A histidine on a helix of the target, a MafI family immunity protein from Actinacidiphila bryophytorum, sits among the aromatic side chains of a designed nanobody. All structures and outcomes here are computed predictions, and none has been tested by experiment.

Target sequence: MRKMFEFLRRGDRLAARDRVARRLREANELLAPEHGYGAVAVDTYLVHYRLGEAFDCLVEISGDEEPPRFWSLLGDSLADLTAFPALGVPKAGNAEECRRRRHLSEG

Starting nanobody: EVQLVESGGGLVQAGGSLRLSCVASGITVRTSLIAWYRQPPGNERDWVATINGLVILYADSVKGRFTVSRDNAKNTLYLQMNSLEPEDTATYYCWDHKSDIWGQGTLVTVSS

Co-folded model of the target and the binder:
Amino acid sequence: MRKMFEFLRRGDRLAARDRVARRLREANELLAPEHGYGAVAVDTYLVHYRLGEAFDCLVEISGDEEPPRFWSLLGDSLADLTAFPALGVPKAGNAEECRRRRHLSEG
Amino acid sequence: EVQLVESGGGLVQAGGSLRLSCVASGITVRTSLIAWYRQPPGNERDWVATINGLVILYADSVKGRFTVSRDNAKNTLYLQMNSLEPEDTATYYCWDHKSDIWGQGTLVTVSS
């Protein structure tokens, strides 16, 4: 009985991991082409499933003109990372900035 | 046909330094995504650092203490480990992303 609950939670964590990896990869593709070093860094973190670091990197390299979808993808990813801290905990400042930018971009 | 060979591991006291080598064949280190991982005794393999072109990334636990470099003429990747702590004790592996090939590993033991 206890093992079944832990097994189901492990499955939910893996699904969240895969969702976050896909969303962050898409967000990285939305960045302007001039973010070459940063974009490669994000892809490299994603190869290792270092999702917190990839998230942080995306926030830190983002500019003022990112489309609303960029912040929606990051916001949805942040929700999963908050629910499953084992996937990687973003820096508090970057999480706060993401929430602020998403709110401003969606109205 | 891809082969990675780690060396340079050993016993060192806390605060000490070691340099690990990863000699590659079948790939070109200059243009490959290659990573260092480590497996502490009785634990899972943990990411340490990756070089991908001009980008070099480190796990937070090793930032400022470990440095990755390469010698393209020798097709070799290095991991310089400074300020070693007992929790750095592990078998260290290099890994090539494209081929998914691992080296045999080299053991680092840090005594207190």

Numbering runs sequentially along each chain, with no antibody scheme. The histidine is target H48, which hydrogen-bonds to binder Y37 and W47 in the framework and T50 in CDR2, and rests against W95 in CDR3. Along the helix, CDR2 covers target Y37, V40, A41, T44 and Y45, while CDR1 and CDR3 meet at target V47. Each mutant is made from, and compared with, the working design, meaning the best one so far.

Is A59V, at a CDR2 alanine with no steady target contact, a predicted upgrade or downgrade for binding? An upgrade, and it joins the working design. The valine grazes target R50, so its extra bulk may extend the edge of the interface, though so light a contact is a thin explanation.

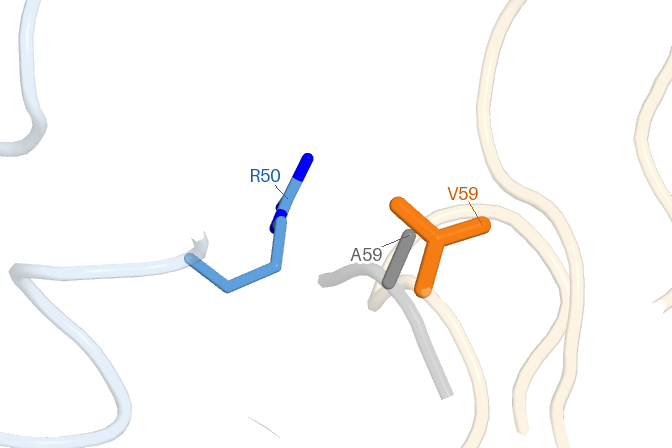
A59V is shown near target R50, with the old side chain in gray, the new one in orange and target residues in blue. Dashes in these pictures mark polar contacts in a single prediction; the text counts only contacts that most of the models share.

In CDR2, V55 lies against target Y37, V40 and A41, and binder L57 against target A41, T44 and Y45. Is V55Q/L57D modelled as a tighter or a looser binder? Far looser. The nanobody has no reliable placement, probably because a polar amide and a charged carboxylate make poor cover for this largely nonpolar surface.

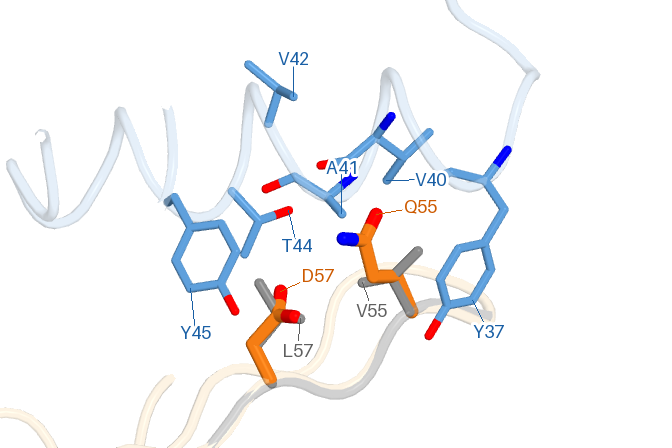
V55Q/L57D is laid onto the earlier design's pose beside target Y37, V40, A41, V42, T44 and Y45.

Binder T50 presses on target T44 and H48 and hydrogen-bonds to the latter, while K98 in CDR3 has no lasting contact. Is T50S/K98T predicted to be the better binder? Yes, and both mutations are kept. Serine preserves the hydrogen bond without the packing, and binder N52 now settles against target V40. Losing a methyl group may let CDR2 sit more comfortably, but T98, though still out of contact, could also contribute.

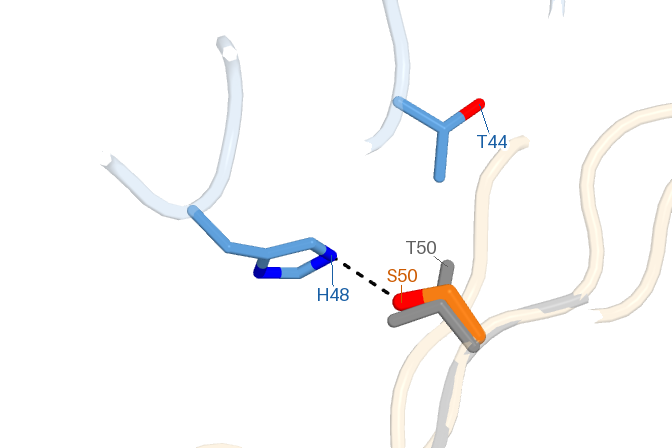
T50S is shown with target T44 and H48.

Can I order A35P, at a CDR1 alanine that only brushes target H48, without expecting to lose binding? No, predicted binding drops sharply. No convincing bound arrangement emerges. Proline restricts the backbone and lacks an amide hydrogen, so it may distort the strand that also carries binder Y37.

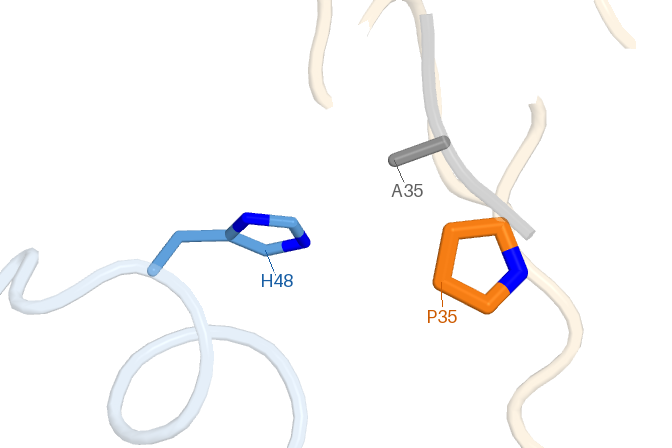
A35P is shown beside target H48.

L33 in CDR1 rests on target V47, and L54 in CDR2 on target Y37. Is L33I/L54F a computed upgrade or downgrade? A downgrade. Both new side chains only skim their partners, although binder N52 gains packing against target T44. Both remain hydrophobic, which suggests a problem of shape at one position or both.

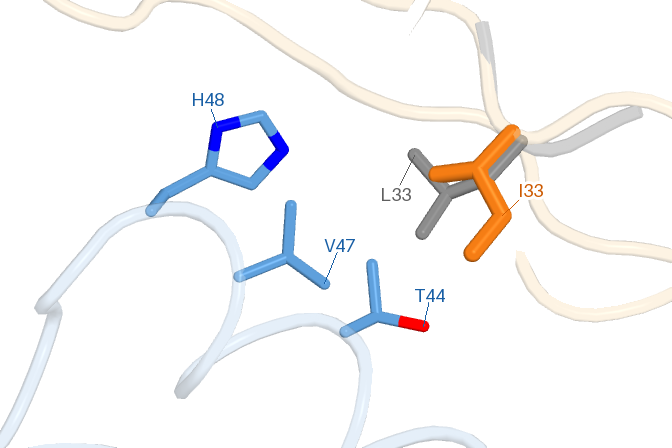
L33I is shown with target T44, V47 and H48.

N52 in CDR2 leans on target V40 and hydrogen-bonds to target T44. Should we expect N52G to bind more tightly or more loosely? More loosely. Glycine hardly reaches the helix, and the nanobody shifts: binder R30 meets target Y37, and binder L33 meets target D43 and T44. Meanwhile binder Y37 loses its hold on target H48, and binder W47 leaves target Y45. The asparagine seems to keep the nanobody aligned on the helix.

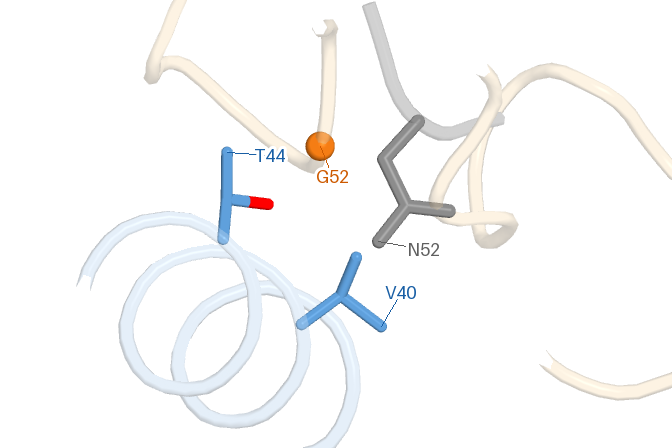
N52G is shown with target V40 and T44.

Binder S50 hydrogen-bonds to target H48, and binder L57 covers target A41, T44 and Y45. Is S50T/L57R predicted to bind better? No, far worse. The model finds no dependable complex. Threonine was compatible with the starting interface, so suspicion falls on the long, charged arginine, although it is not tested alone.

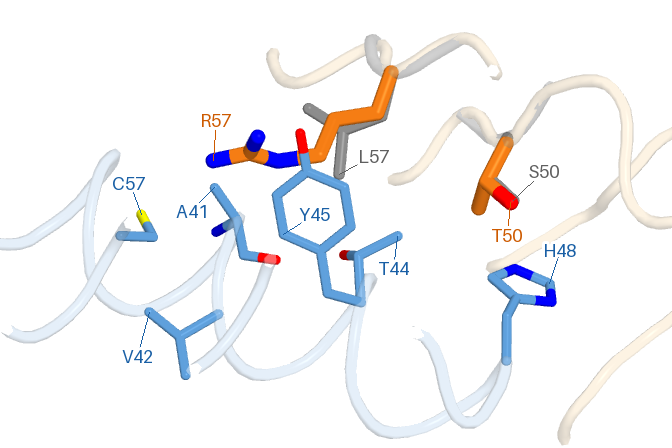
S50T/L57R is laid onto the earlier design's pose beside target A41, V42, T44, Y45, H48 and C57.

S50T/H97K changes the same serine along with a CDR3 histidine that lies against target V47. Can I order it and expect binding to hold? No, computed binding falls steeply. Threonine keeps the hydrogen bond and regains its packing on target T44 and H48, and lysine still reaches target V47. The contacts do not explain the loss.

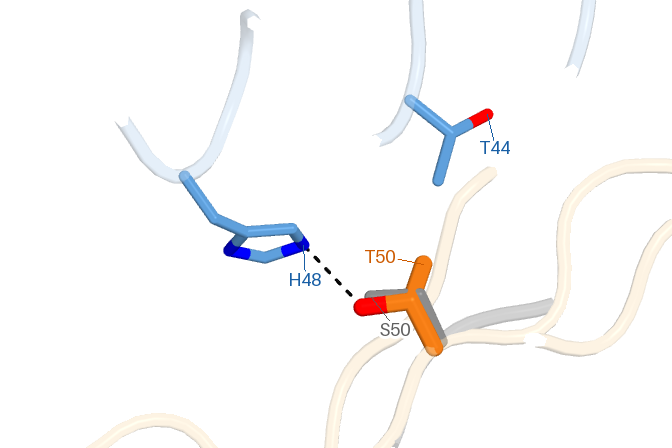
S50T is shown with target T44 and H48.

L54G/V59A trims the binder's leucine on target Y37 and its valine at the fringe of target R50. Is that a predicted upgrade or downgrade? Neither; it is a sideways move, and the working design stays. Glycine makes only faint contact with target Y37, and alanine has no steady partner. The leucine looks dispensable, though the two mutations may offset each other.

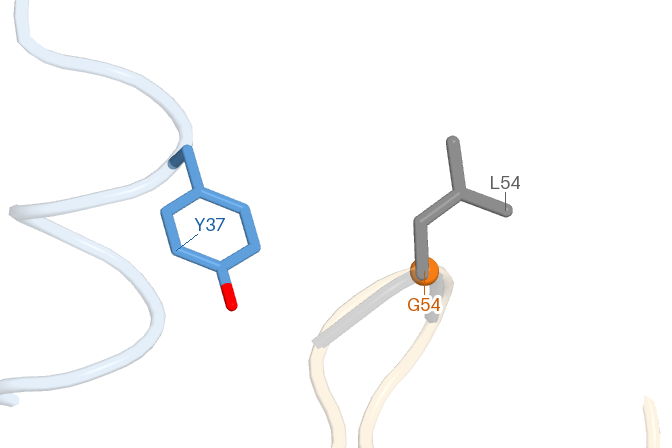
L54G is shown beside target Y37.

Is V59A/H97Y, which alters the binder's light touch on target R50 and its histidine on target V47, modelled as tighter or looser? Looser. Tyrosine still lies against target V47, alanine loses touch with target R50, and binder D60 comes close to target E53. Repulsion between those acids might contribute, as might the larger ring, but neither mutation can be singled out.

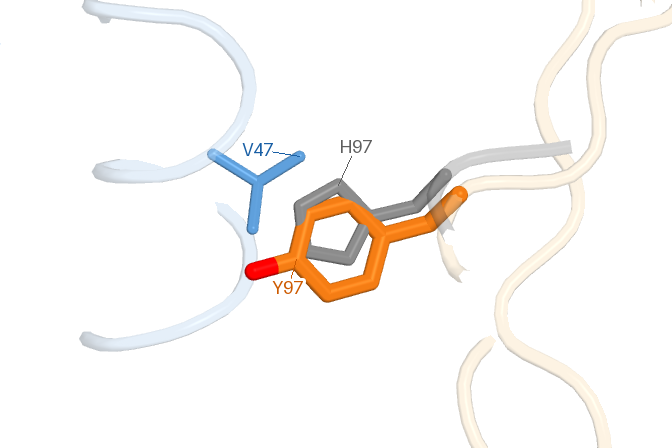
H97Y is shown beside target V47.

L33P/L54F replaces the binder leucines that sit on target V47 and Y37, respectively. Is it predicted to be the better binder? No, much worse. Proline makes no stable contact, and phenylalanine scarcely meets target Y37. The loss exceeds that of L33I/L54F, which points to proline, perhaps through both lost packing and a strained CDR1 backbone.

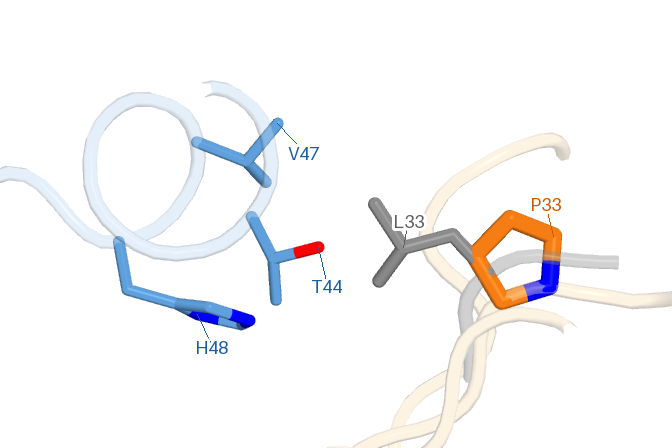
L33P is shown with target T44, V47 and H48.

Can I order V55Q alone, replacing the binder valine nestled among target Y37, V40 and A41, without worrying about binding? No, a large drop is predicted. Glutamine hydrogen-bonds to the backbone of target Y37 and A41 and lies against V40 and A41, but binder N52 loses its contacts with target V40 and T44. The new hydrogen bonds apparently fail to repay the cost of burying an amide and disturbing a neighbor.

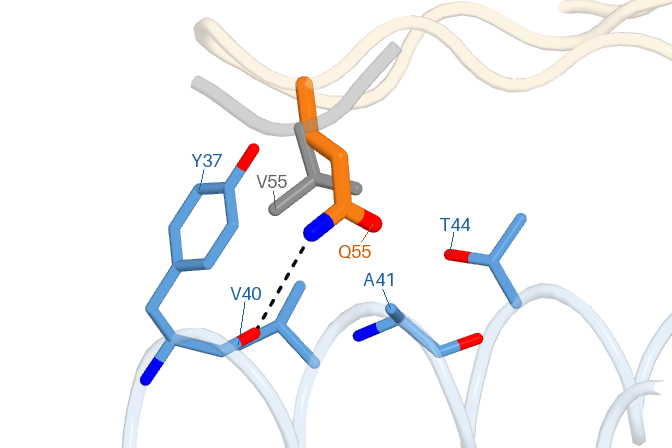
V55Q is shown with target Y37, V40, A41 and T44.

Binder L33 covers target V47, while binder V59 just reaches target R50. Is L33N/V59K an expected upgrade or downgrade? A severe downgrade. The nanobody's position becomes uncertain. Asparagine would put a polar group against the target's valine, and lysine a positive charge near its arginine, so either could be responsible.

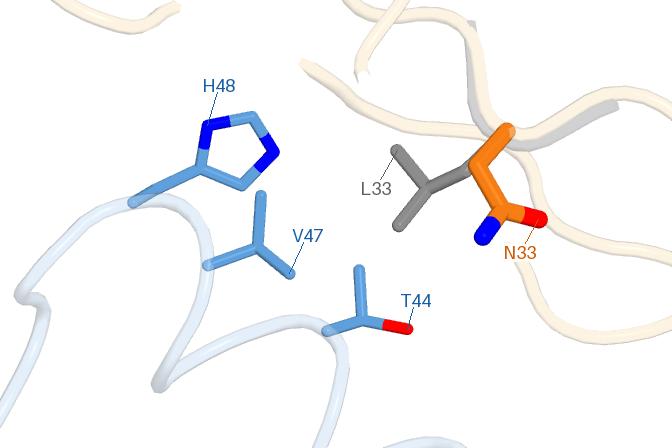
L33N is shown with target T44, V47 and H48, with the mutant laid onto the earlier design's pose.

V55N puts a shorter amide where the binder's valine meets target Y37, V40 and A41. Is predicted binding tighter or looser? Much looser. No trustworthy placement results. Since glutamine also fares badly here, polarity seems a likelier cause than length alone.

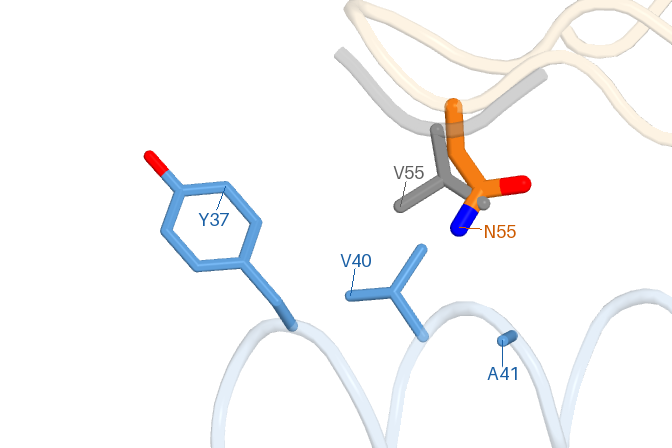
V55N is shown with target Y37, V40 and A41.

W95 in CDR3 spans target V47 and H48. Is W95E computed to be the better binder? No, it is far worse. Glutamate finds no steady partner, and binder W47 loses its hydrogen bond to target H48. The broad ring of W95 probably both covers the helix and helps organize the side chains around the histidine.

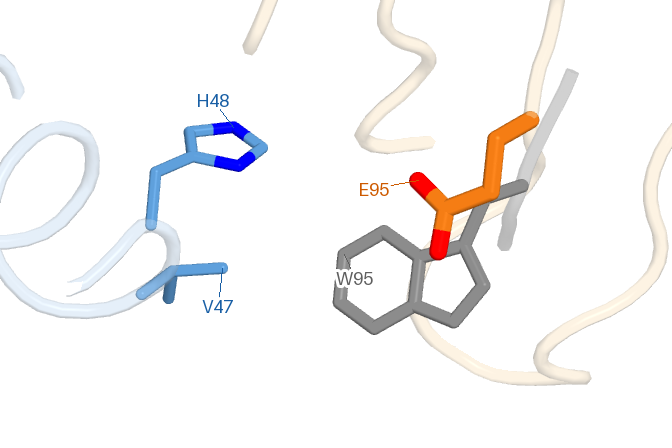
W95E is shown with target V47 and H48.

T28 in CDR1 has no regular contact with the target, and binder L54 rests on target Y37. Can I order T28D/L54N without fear of losing binding? Yes, binding is predicted to improve, and both mutations enter the working design. Aspartate stays out of contact, and asparagine only brushes target Y37, so the contacts do not account for the gain. Polar residues may suit these peripheral positions, but neither mutation is tested alone.

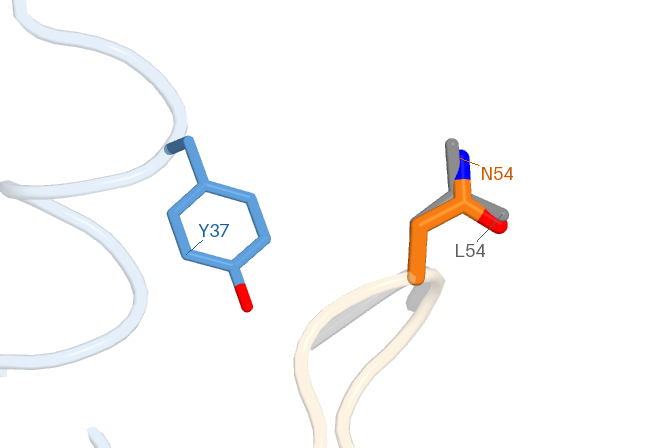
L54N is shown beside target Y37.

Is V59L, enlarging the binder valine that grazes target R50, a modelled upgrade or downgrade? Neither; it is about level, and valine stays. Leucine touches the arginine just as lightly, suggesting that more bulk has little to gain here.

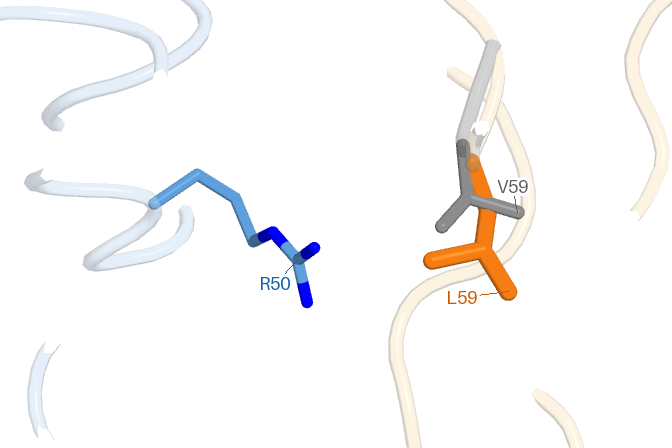
V59L is shown beside target R50.

V55D puts an acid in place of the binder valine on target Y37, V40 and A41. Is it expected to bind more tightly or more loosely? Far more loosely. Aspartate retains only a glancing contact with target V40. A carboxylate is costly to strip of water, and this patch appears to offer nothing in return.

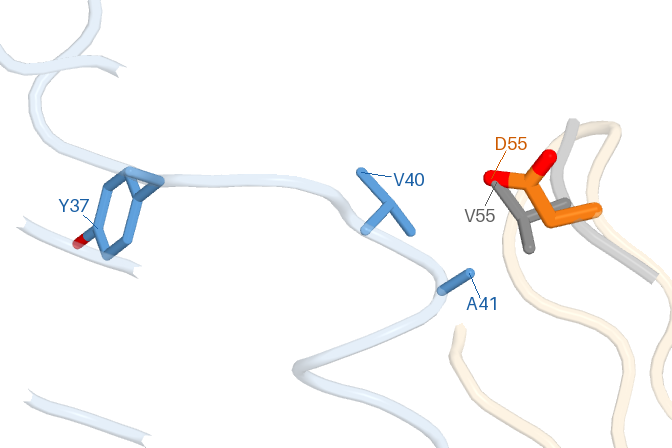
V55D is shown with target Y37, V40 and A41.

Is L57Y, at the binder leucine lying across target A41, T44 and Y45, predicted to be the better binder? No, far worse. Tyrosine reaches the same residues, and binder S50 gains packing on target H48. However, binder W47 parts from target Y45, and binder N52 and V55 both lose their packing on target V40. The larger ring probably wedges its neighbors away from the helix.

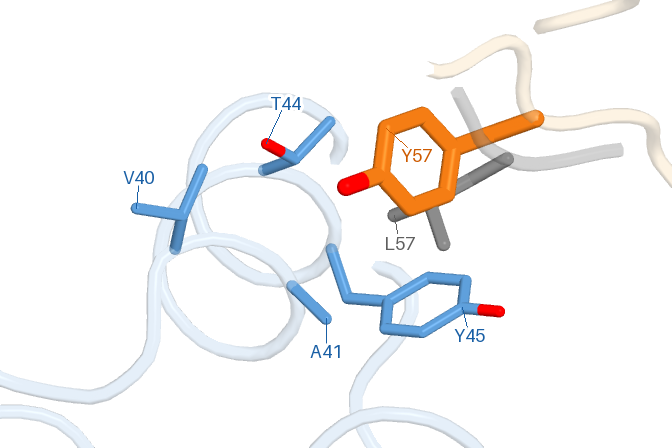
L57Y is shown with target V40, A41, T44 and Y45.

The best design overall carries T28D/T50S/L54N/A59V/K98T. It is predicted to bind far better than the starting nanobody, and its interface is modelled with confidence.

Final nanobody: EVQLVESGGGLVQAGGSLRLSCVASGIDVRTSLIAWYRQPPGNERDWVASINGNVILYVDSVKGRFTVSRDNAKNTLYLQMNSLEPEDTATYYCWDHTSDIWGQGTLVTVSS

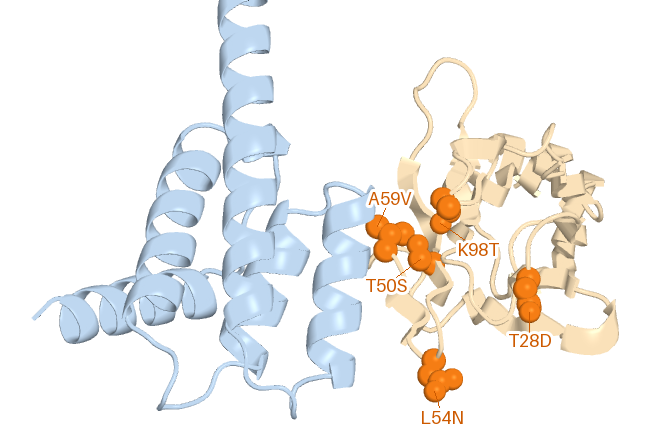
The whole final complex is shown with the target in pale blue, the binder in pale orange and the side chains that differ from the start as orange spheres.

The predictions favor a binder that surrounds target H48 with aromatic rings and hydrogen-bond partners, supplied here by binder Y37, W47, S50 and W95. Binder Y37 and W47 are never varied, so their importance is inferred from contacts alone. Target V47 is covered by binder L33, W95 and H97, and every mutant altering one of these fares worse, although only W95 is changed by itself. Further along the helix, the predictions favor modestly sized aliphatic side chains at binder V55 and L57, with binder N52 hydrogen-bonding to target T44.

The edges allow more freedom. Binder position 59 does well with valine or leucine, while the favored S50 and T98, like D28 and N54, are supported only as pairs. The predictions argue against polar or charged residues at binder position 55, a bulky ring or probably a charge at 57, proline at 33 or 35, glycine at 52, and an acid in place of W95.